# Shaping a nanobody against the UPF0502 protein Bcep18194_B0081

The target, UPF0502 protein Bcep18194_B0081 from Burkholderia lata: MNTTPDTPTPRALRELTPLEARIVGVLVEKQHTVPDTYPLSLNALTAGCNQKTARAPVMSVSEDEVTTALDGLKHLSLVMEGSSSRVPRFEHNVNRVLGIPSQAIALLTILLLRGPQTAAELRLNSARLHGFADISSVEAFLDELAARAQPLVVRLPRAPGARENRWMHLMCGEVNLADFASADAGGADSVPPSEFEALKAEQKRLADEVARLNALVLRMASELGIDVDAQGDAS

The starting binder, a 117-residue nanobody: QLQLVESGGGLVQAGGSMRLSCAASGSIINYWMGWHRQAPGKQRELVAAILNDITIYDDSVKGRFTISRDNTKNTVYLQMNSLKVEDTAVYYCARHGRGPDDPRDYWGQGTQVTVSS

The nanobody meets two stretches of the target. One runs from Val154 to Asn165, mixing hydrophobic residues with the positively charged Arg155 and Arg158, and faces mainly the binder's Trp32 and CDR3 loop. The other, around Val175 and the helical Leu177, faces CDR2 and the framework.

Residues are numbered sequentially along each chain, not by an antibody scheme. Every structure here is predicted, and every outcome is computed from those structures rather than measured.

## Trial 1: W32Y + R98P

The binder's Trp32, in CDR1, lies against target residues Val154 through Pro157 and hydrogen-bonds to the Arg155 backbone. In CDR3, the backbone of Arg98 also bonds to Arg155. Does W32Y + R98P improve predicted binding?

Result: No, the variant is predicted to bind worse, and the start remains the running best. No reliable pose emerges. Tyrosine may cover the strand less well, and proline cannot donate a backbone hydrogen bond, so either could be responsible.

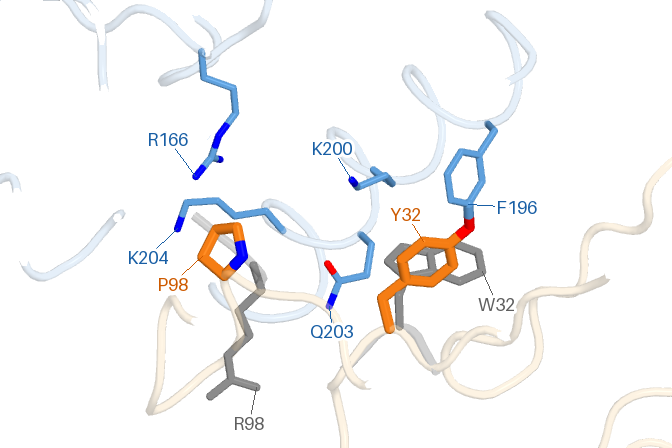
W32Y + R98P, with the old binder laid onto the new pose, old side chains in gray, new ones in orange, and target residues including Arg166, Phe196 and Lys200 in blue. Dashes in these pictures mark polar contacts in a single prediction; some don't hold up in repeat predictions, and the text doesn't count them.

## Trial 2: W32F + R98P

The same two binder residues, both bonded to target Arg155, now become phenylalanine and proline. Is this variant predicted to be a stronger binder than the running best?

Result: No, it is modelled as weaker, again without a dependable pose. Phenylalanine lacks tryptophan's ring NH, but since both trials include R98P, we cannot single out the ring.

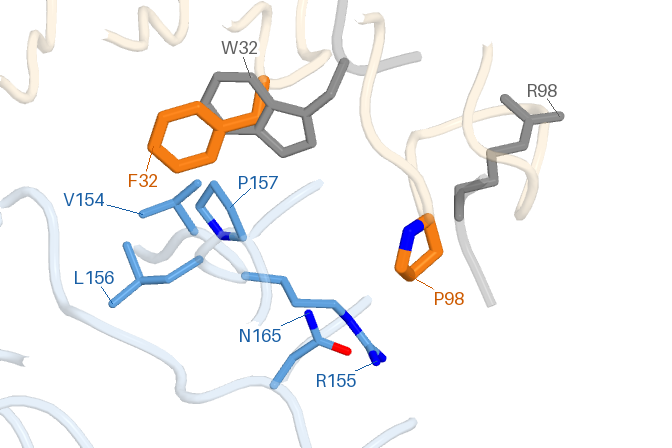
W32F + R98P beside target Val154 through Pro157 and Asn165.

## Trial 3: N30G + I56L

The binder's Asn30, in CDR1, has no lasting contact, while Ile56, in CDR2, rests on target Val175, Asn176 and Leu177. Is N30G + I56L likely to reinforce the modelled interaction?

Result: No, the prediction stays about the same, and neither mutation is kept. The pose shifts: Leu56 meets target Pro157 and Val175, binder Gln1 reaches Asp229 and Ala230, and binder Leu46 leaves Leu177. Gains and losses may cancel.

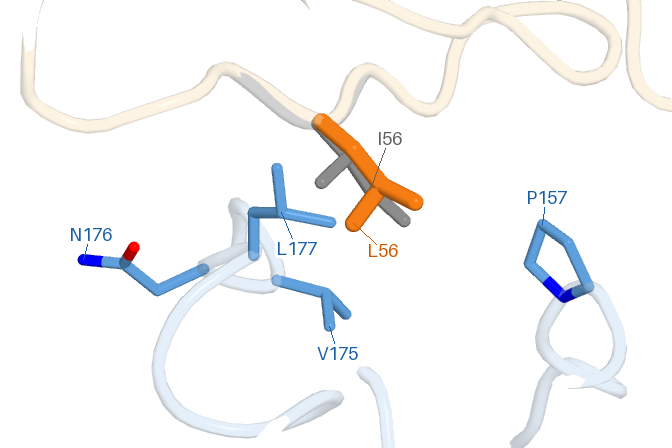
I56L, with the old binder laid onto the new pose, near target Pro157, Val175 and Leu177.

## Trial 4: I56V + P100N

Binder Ile56 still sits on target Val175 through Leu177, and Pro100, in CDR3, has no steady partner. Is I56V + P100N enhancing, neutral or detrimental for predicted affinity?

Result: Enhancing, as computed, and this becomes the running best. Val56 keeps those contacts and adds target Phe180, which binder Trp32 now reaches too. The smaller side chain may let that ring settle closer. Asn100 makes no steady contact, though removing proline could help by relaxing the loop.

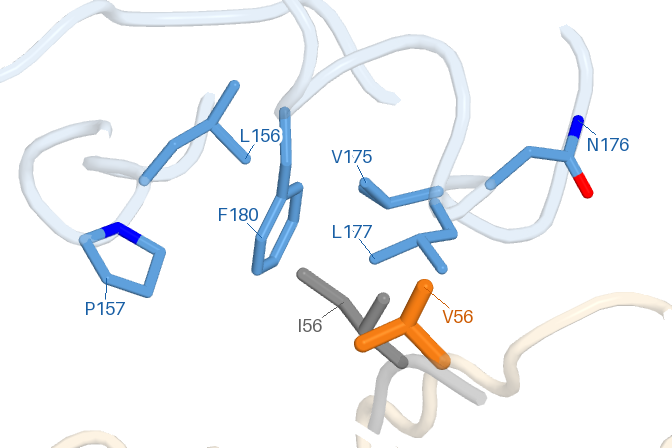
I56V among target Val175, Asn176, Leu177 and Phe180.

## Trial 5: G99D + D105Y

In the binder's CDR3, the Gly99 backbone bonds to target Asn165, and Asp105 has no stable contact. Is G99D + D105Y bad news for predicted binding?

Result: No, good news: predicted binding rises, and both mutations carry forward. Tyr105 lies against target Arg158 and Pro160 and bonds to the Arg158 backbone, while Asp99 only grazes Arg155, Arg158 and Asn165. Binder Gly97 and Asn100 gain hydrogen bonds to Arg158, and binder Arg98 gains one to Asn165, although Trp32 loses target Leu156. A ring against proline and an acid near arginines both plausibly help.

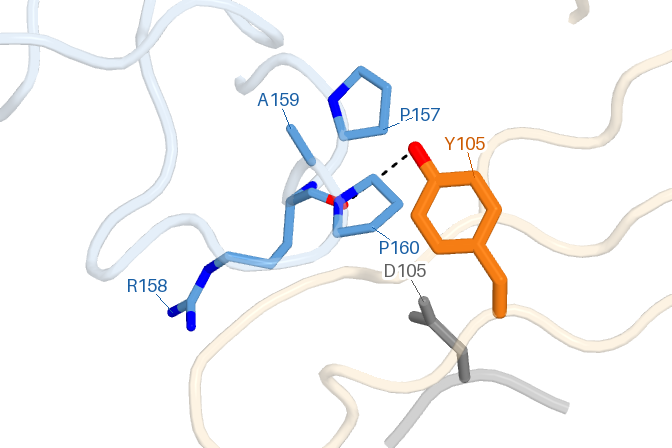
D105Y beside target Pro157 through Pro160.

## Trial 6: H96Y

The binder's His96, early in CDR3, touches target Pro157. Does H96Y make the modelled nanobody bind better?

Result: Yes, predicted binding goes up, and Tyr96 joins the running best. It touches both Pro157 and Phe180 of the target, and binder Trp32 regains Leu156. This lone mutation earns the credit, probably because the larger ring bridges the site's two stretches.

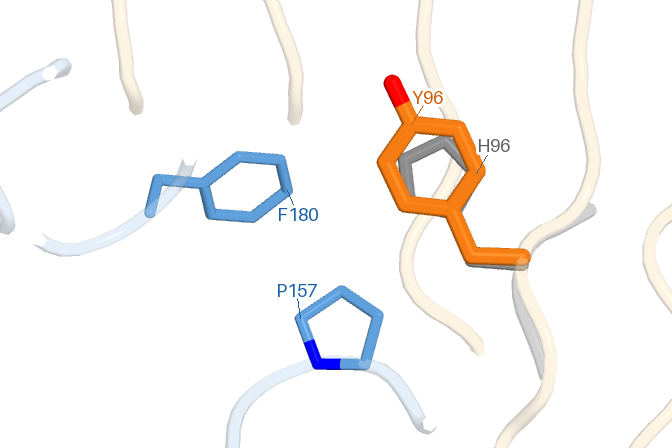
H96Y with target Pro157 and Phe180.

## Trial 7: Y96H + Y105D

Binder Tyr96 spans target Pro157 and Phe180, while Tyr105 engages Arg158, Pro160 and now Asp184. Is the Y96H + Y105D variant expected to bind more strongly than the running best?

Result: No, it is predicted to be far weaker. His96 only brushes its partners, and Asp105 holds none. Binder Gly97 loses its backbone bond to Arg158, and Asp99 loses the salt bridge it makes with target Arg155 in the running best. The tyrosines may brace the loop between them.

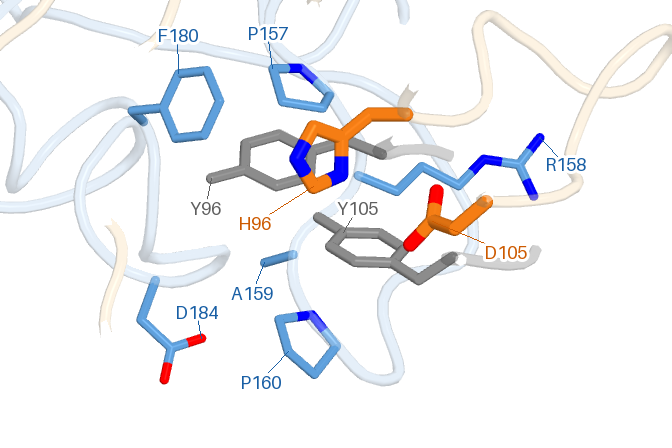
Y96H + Y105D near target Pro157, Arg158, Pro160, Phe180 and Asp184.

## Trial 8: D58W + Y96F

The binder's Asp58, in CDR2, leans on target Leu177, and Tyr96 on Pro157 and Phe180. Is the modelled interaction likely to be reinforced by D58W + Y96F?

Result: No, it is predicted to be severely undermined. Trp58 still touches Leu177, but Phe96 and binder Ala49 lose Phe180. New bonds from binder Arg44 to target Ser190 and Glu195 do not compensate. The tyrosine hydroxyl may matter, or the bulky tryptophan may displace the helix.

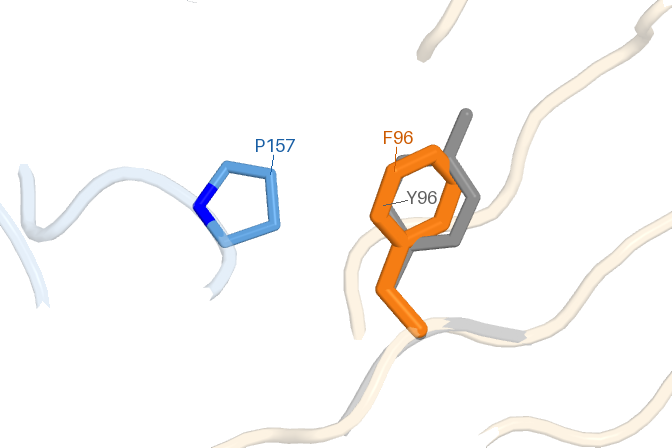
Y96F, with the old binder overlaid on the new pose, beside target Pro157.

## Trial 9: Y96H + D99G

Binder Tyr96 contacts target Pro157 and Phe180, and Asp99 pairs with Arg155. How would you classify Y96H + D99G for computed affinity: enhancing, neutral or detrimental?

Result: Strongly detrimental in the prediction. The pose moves, His96 trades target Pro157 for Ala183 while keeping Phe180, and Gly99 bonds to Asn165. Binder Val56 loses Val175 and Phe180. Removing both the larger ring and the charge pair probably lets the binder slide.

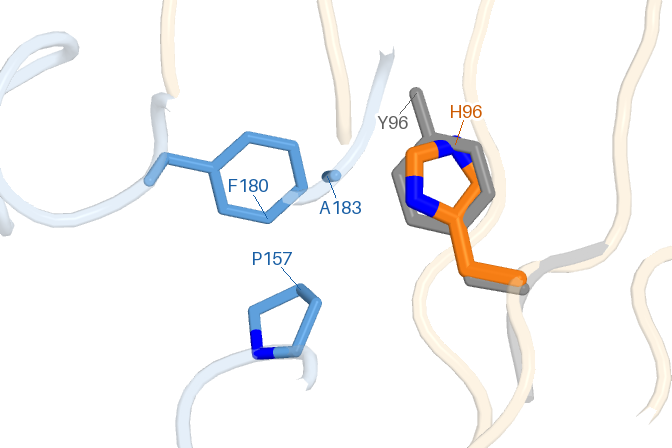
Y96H, with the old binder overlaid on the new pose, near target Pro157, Phe180 and Ala183.

## Trial 10: L51E

The binder's Leu51, in CDR2, makes only glancing contact with target Val154 and Arg155. Does L51E spell trouble for predicted binding?

Result: Yes, predicted binding suffers greatly, and no trustworthy pose remains. Those light contacts do not explain so large a loss. Perhaps glutamate puts a charge where water cannot easily reach it.

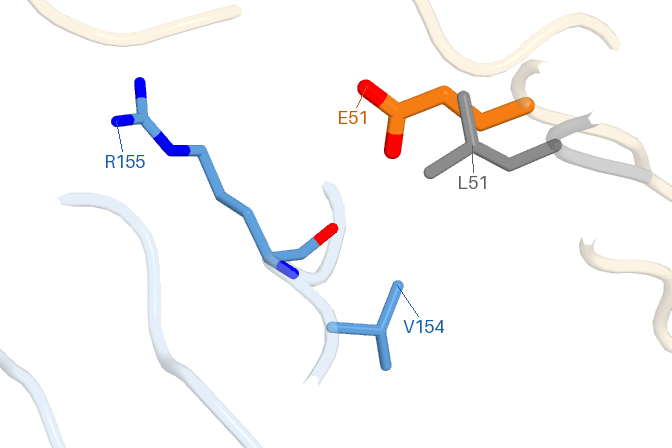
L51E beside target Val154 and Arg155.

## Trial 11: N100W + Y105W

Binder Asn100 hydrogen-bonds to target Arg158, and Tyr105 holds Arg158, Pro160 and Asp184. Does N100W + Y105W raise predicted binding?

Result: No, the variant is expected to bind much worse. In a shifted pose, Trp100 skims target Arg155 and Trp105 meets Pro157, with neither retaining the old hydrogen bonds. Larger rings seem a poor substitute for well-placed polar groups.

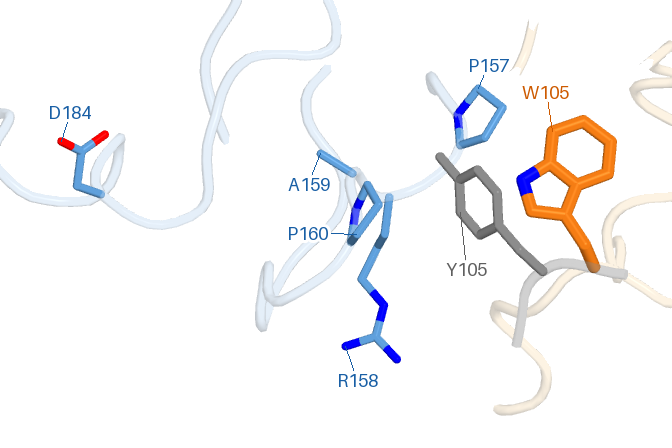
Y105W with target Pro157 through Pro160 and Asp184.

## Trial 12: V56L + N100S

Binder Val56 nestles among target Val175, Leu177 and Phe180, while Asn100 bonds to Arg158. Is V56L + N100S a stronger predicted binder than the running best?

Result: No, it is computed to be weaker. Leu56 loses Leu177, Ser100 scarcely reaches Arg158, and binder Thr55 loses its bond to target Glu174. Leucine also gives up Leu177 in trial 3, where the outcome is neutral, so the shorter serine may contribute here.

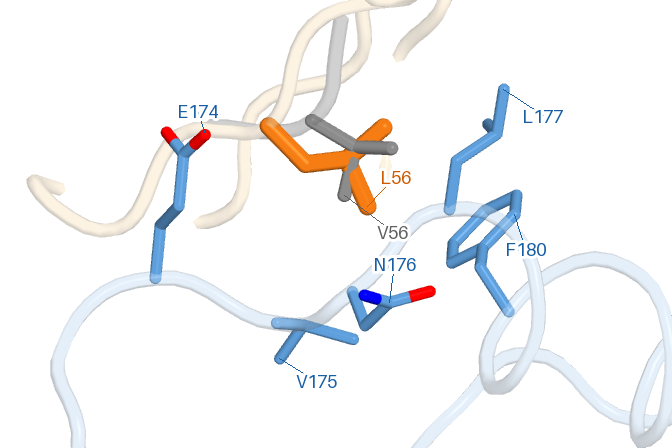
V56L among target Glu174, Val175, Leu177 and Phe180.

## Trial 13: R98S

The binder's Arg98 uses its backbone to bond to target Asn165. Should we expect R98S to reinforce the interaction?

Result: No, the modelled interaction is greatly undermined. Ser98 bonds to target Arg155, but binder Asp99 loses its salt bridge and Asn100 its bond to Arg158. Framework contacts appear at target Pro192 and Pro193 without making up the difference. Arginine may help arrange the loop for its neighbours.

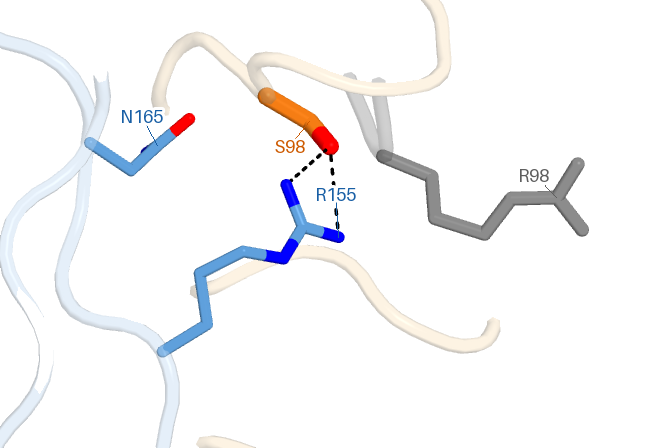
R98S with target Arg155 and Asn165.

## Trial 14: G97W + R98W

Binder Gly97 pairs backbone to backbone with target Arg158, next to the bond from Arg98 to Asn165. Is the predicted effect of G97W + R98W enhancing, neutral or detrimental?

Result: Highly detrimental to computed affinity, with no settled pose. Two bulky rings could keep the loop's backbone from approaching the target.

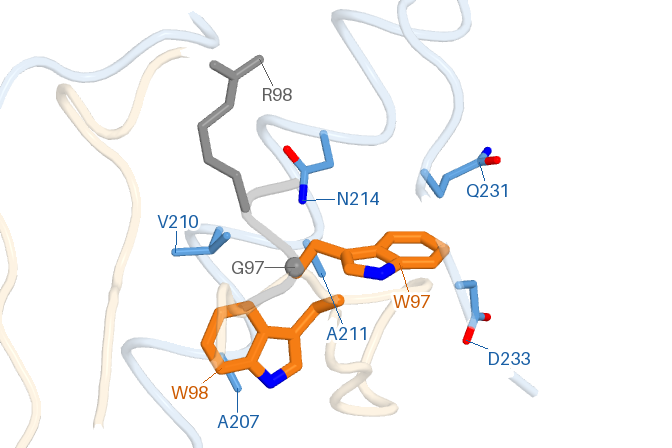
G97W + R98W, with the old binder laid onto the new pose, near target Val210, Asn214 and Gln231.

## Trial 15: R98A + Y105D

Binder Arg98 bonds to target Asn165, and Tyr105 contacts Arg158, Pro160 and Asp184. Is R98A + Y105D bad news for modelled binding?

Result: Yes, predicted binding falls sharply, and the pose is too uncertain to read. Aspartate lacks the ring and might repel target Asp184, while alanine may unsettle the loop.

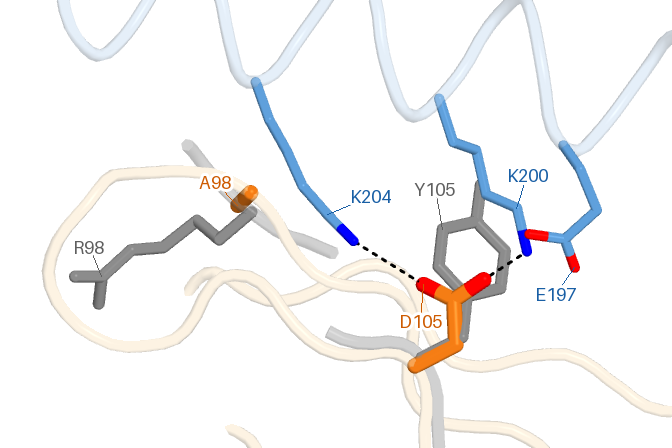
R98A + Y105D, with the old binder laid onto the new pose, near target Glu197, Lys200 and Lys204.

## Trial 16: G97W

Now only binder Gly97, the backbone partner of target Arg158, changes. Does G97W give better predicted binding?

Result: No, it is predicted to bind far worse, with no convincing placement. This mutation is damaging even without R98W, probably because the position needs glycine's small size or backbone flexibility.

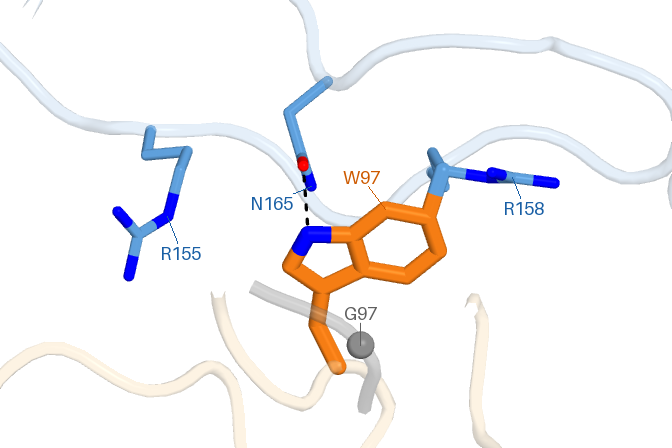
G97W, with the old binder overlaid on the new pose, beside target Arg155, Arg158 and Asn165.

## Trial 17: R98P + Y105D

Recall that binder Arg98 bonds to target Asn165, and Tyr105 to Arg158 and Asp184. Is the R98P + Y105D variant predicted to be stronger than the running best?

Result: No, it is modelled as much weaker and lacks a reliable pose. Proline may distort the loop, but its effect cannot be separated from losing tyrosine.

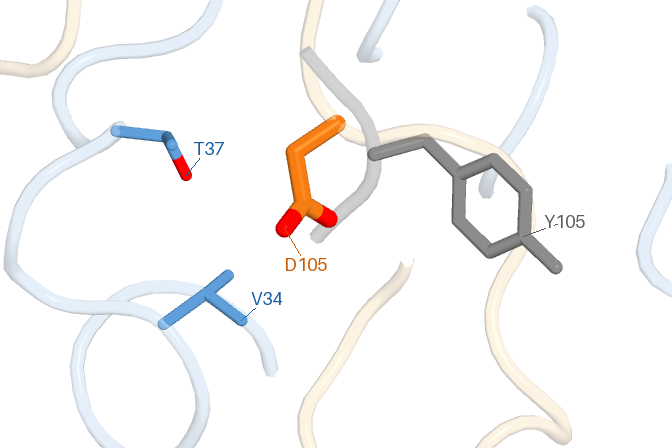
Y105D, with the old binder overlaid on the new pose, near target Val34 and Thr37.

## Trial 18: W32L + T55K

Binder Trp32 touches target Val154, Leu156, Pro157 and Phe180 and bonds to the Arg155 backbone. Thr55, in CDR2, bonds to target Glu174. Is W32L + T55K likely to reinforce the computed interaction?

Result: No, it is predicted to be badly undermined, leaving no credible pose. Lysine could in principle pair with Glu174, but leucine offers neither tryptophan's broad face nor its ring NH. Either mutation may contribute.

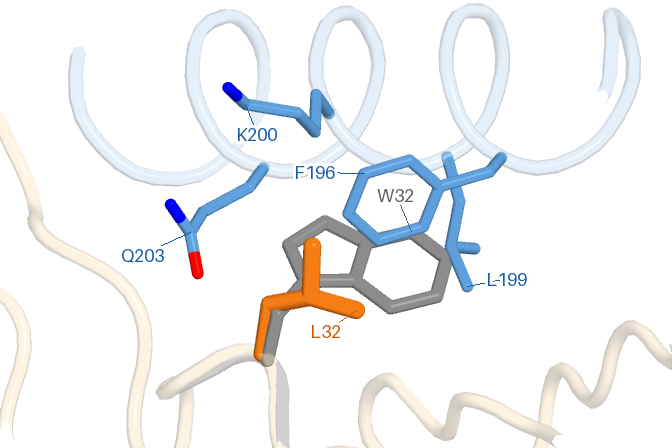
W32L, with the old binder laid onto the new pose, near target Phe196, Leu199 and Lys200.

## The final design: I56V + H96Y + G99D + P100N + D105Y

The overall best comes from trial 6 and is predicted to bind far better than the start, with a confidently modelled interface.

Its sequence: QLQLVESGGGLVQAGGSMRLSCAASGSIINYWMGWHRQAPGKQRELVAAILNDITVYDDSVKGRFTISRDNTKNTVYLQMNSLKVEDTAVYYCARYGRDNDDPRYYWGQGTQVTVSS

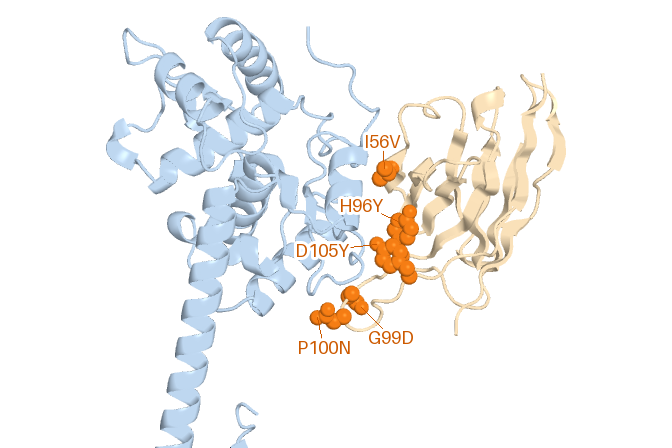
The whole final complex, with the target pale blue, the binder pale orange and side chains that differ from the start as orange spheres.

## What does this target want from a binder?

The predictions favor aromatic side chains that join the site's two stretches: binder Trp32 and Tyr96 each touch target Pro157 and Phe180. Beside them, a compact Val56 fits target Val175, Leu177 and Phe180, supported by binder Leu46 and Ala49.

Around the target's arginines, they favor a closely fitted CDR3. Gly97 and Arg98 supply backbone bonds, acidic Asp99 pairs with Arg155, polar Asn100 bonds to Arg158, and Tyr105 combines ring packing with hydrogen bonds. Among the retained mutations, only H96Y is tested alone, so credit for the others is shared.

The predictions argue against glutamate at binder position 51, bulk at 97 and replacing Arg98. With less certainty, because those mutations come in pairs, they also discourage shrinking Trp32, replacing either new tyrosine, or adding tryptophan at 58 or 100.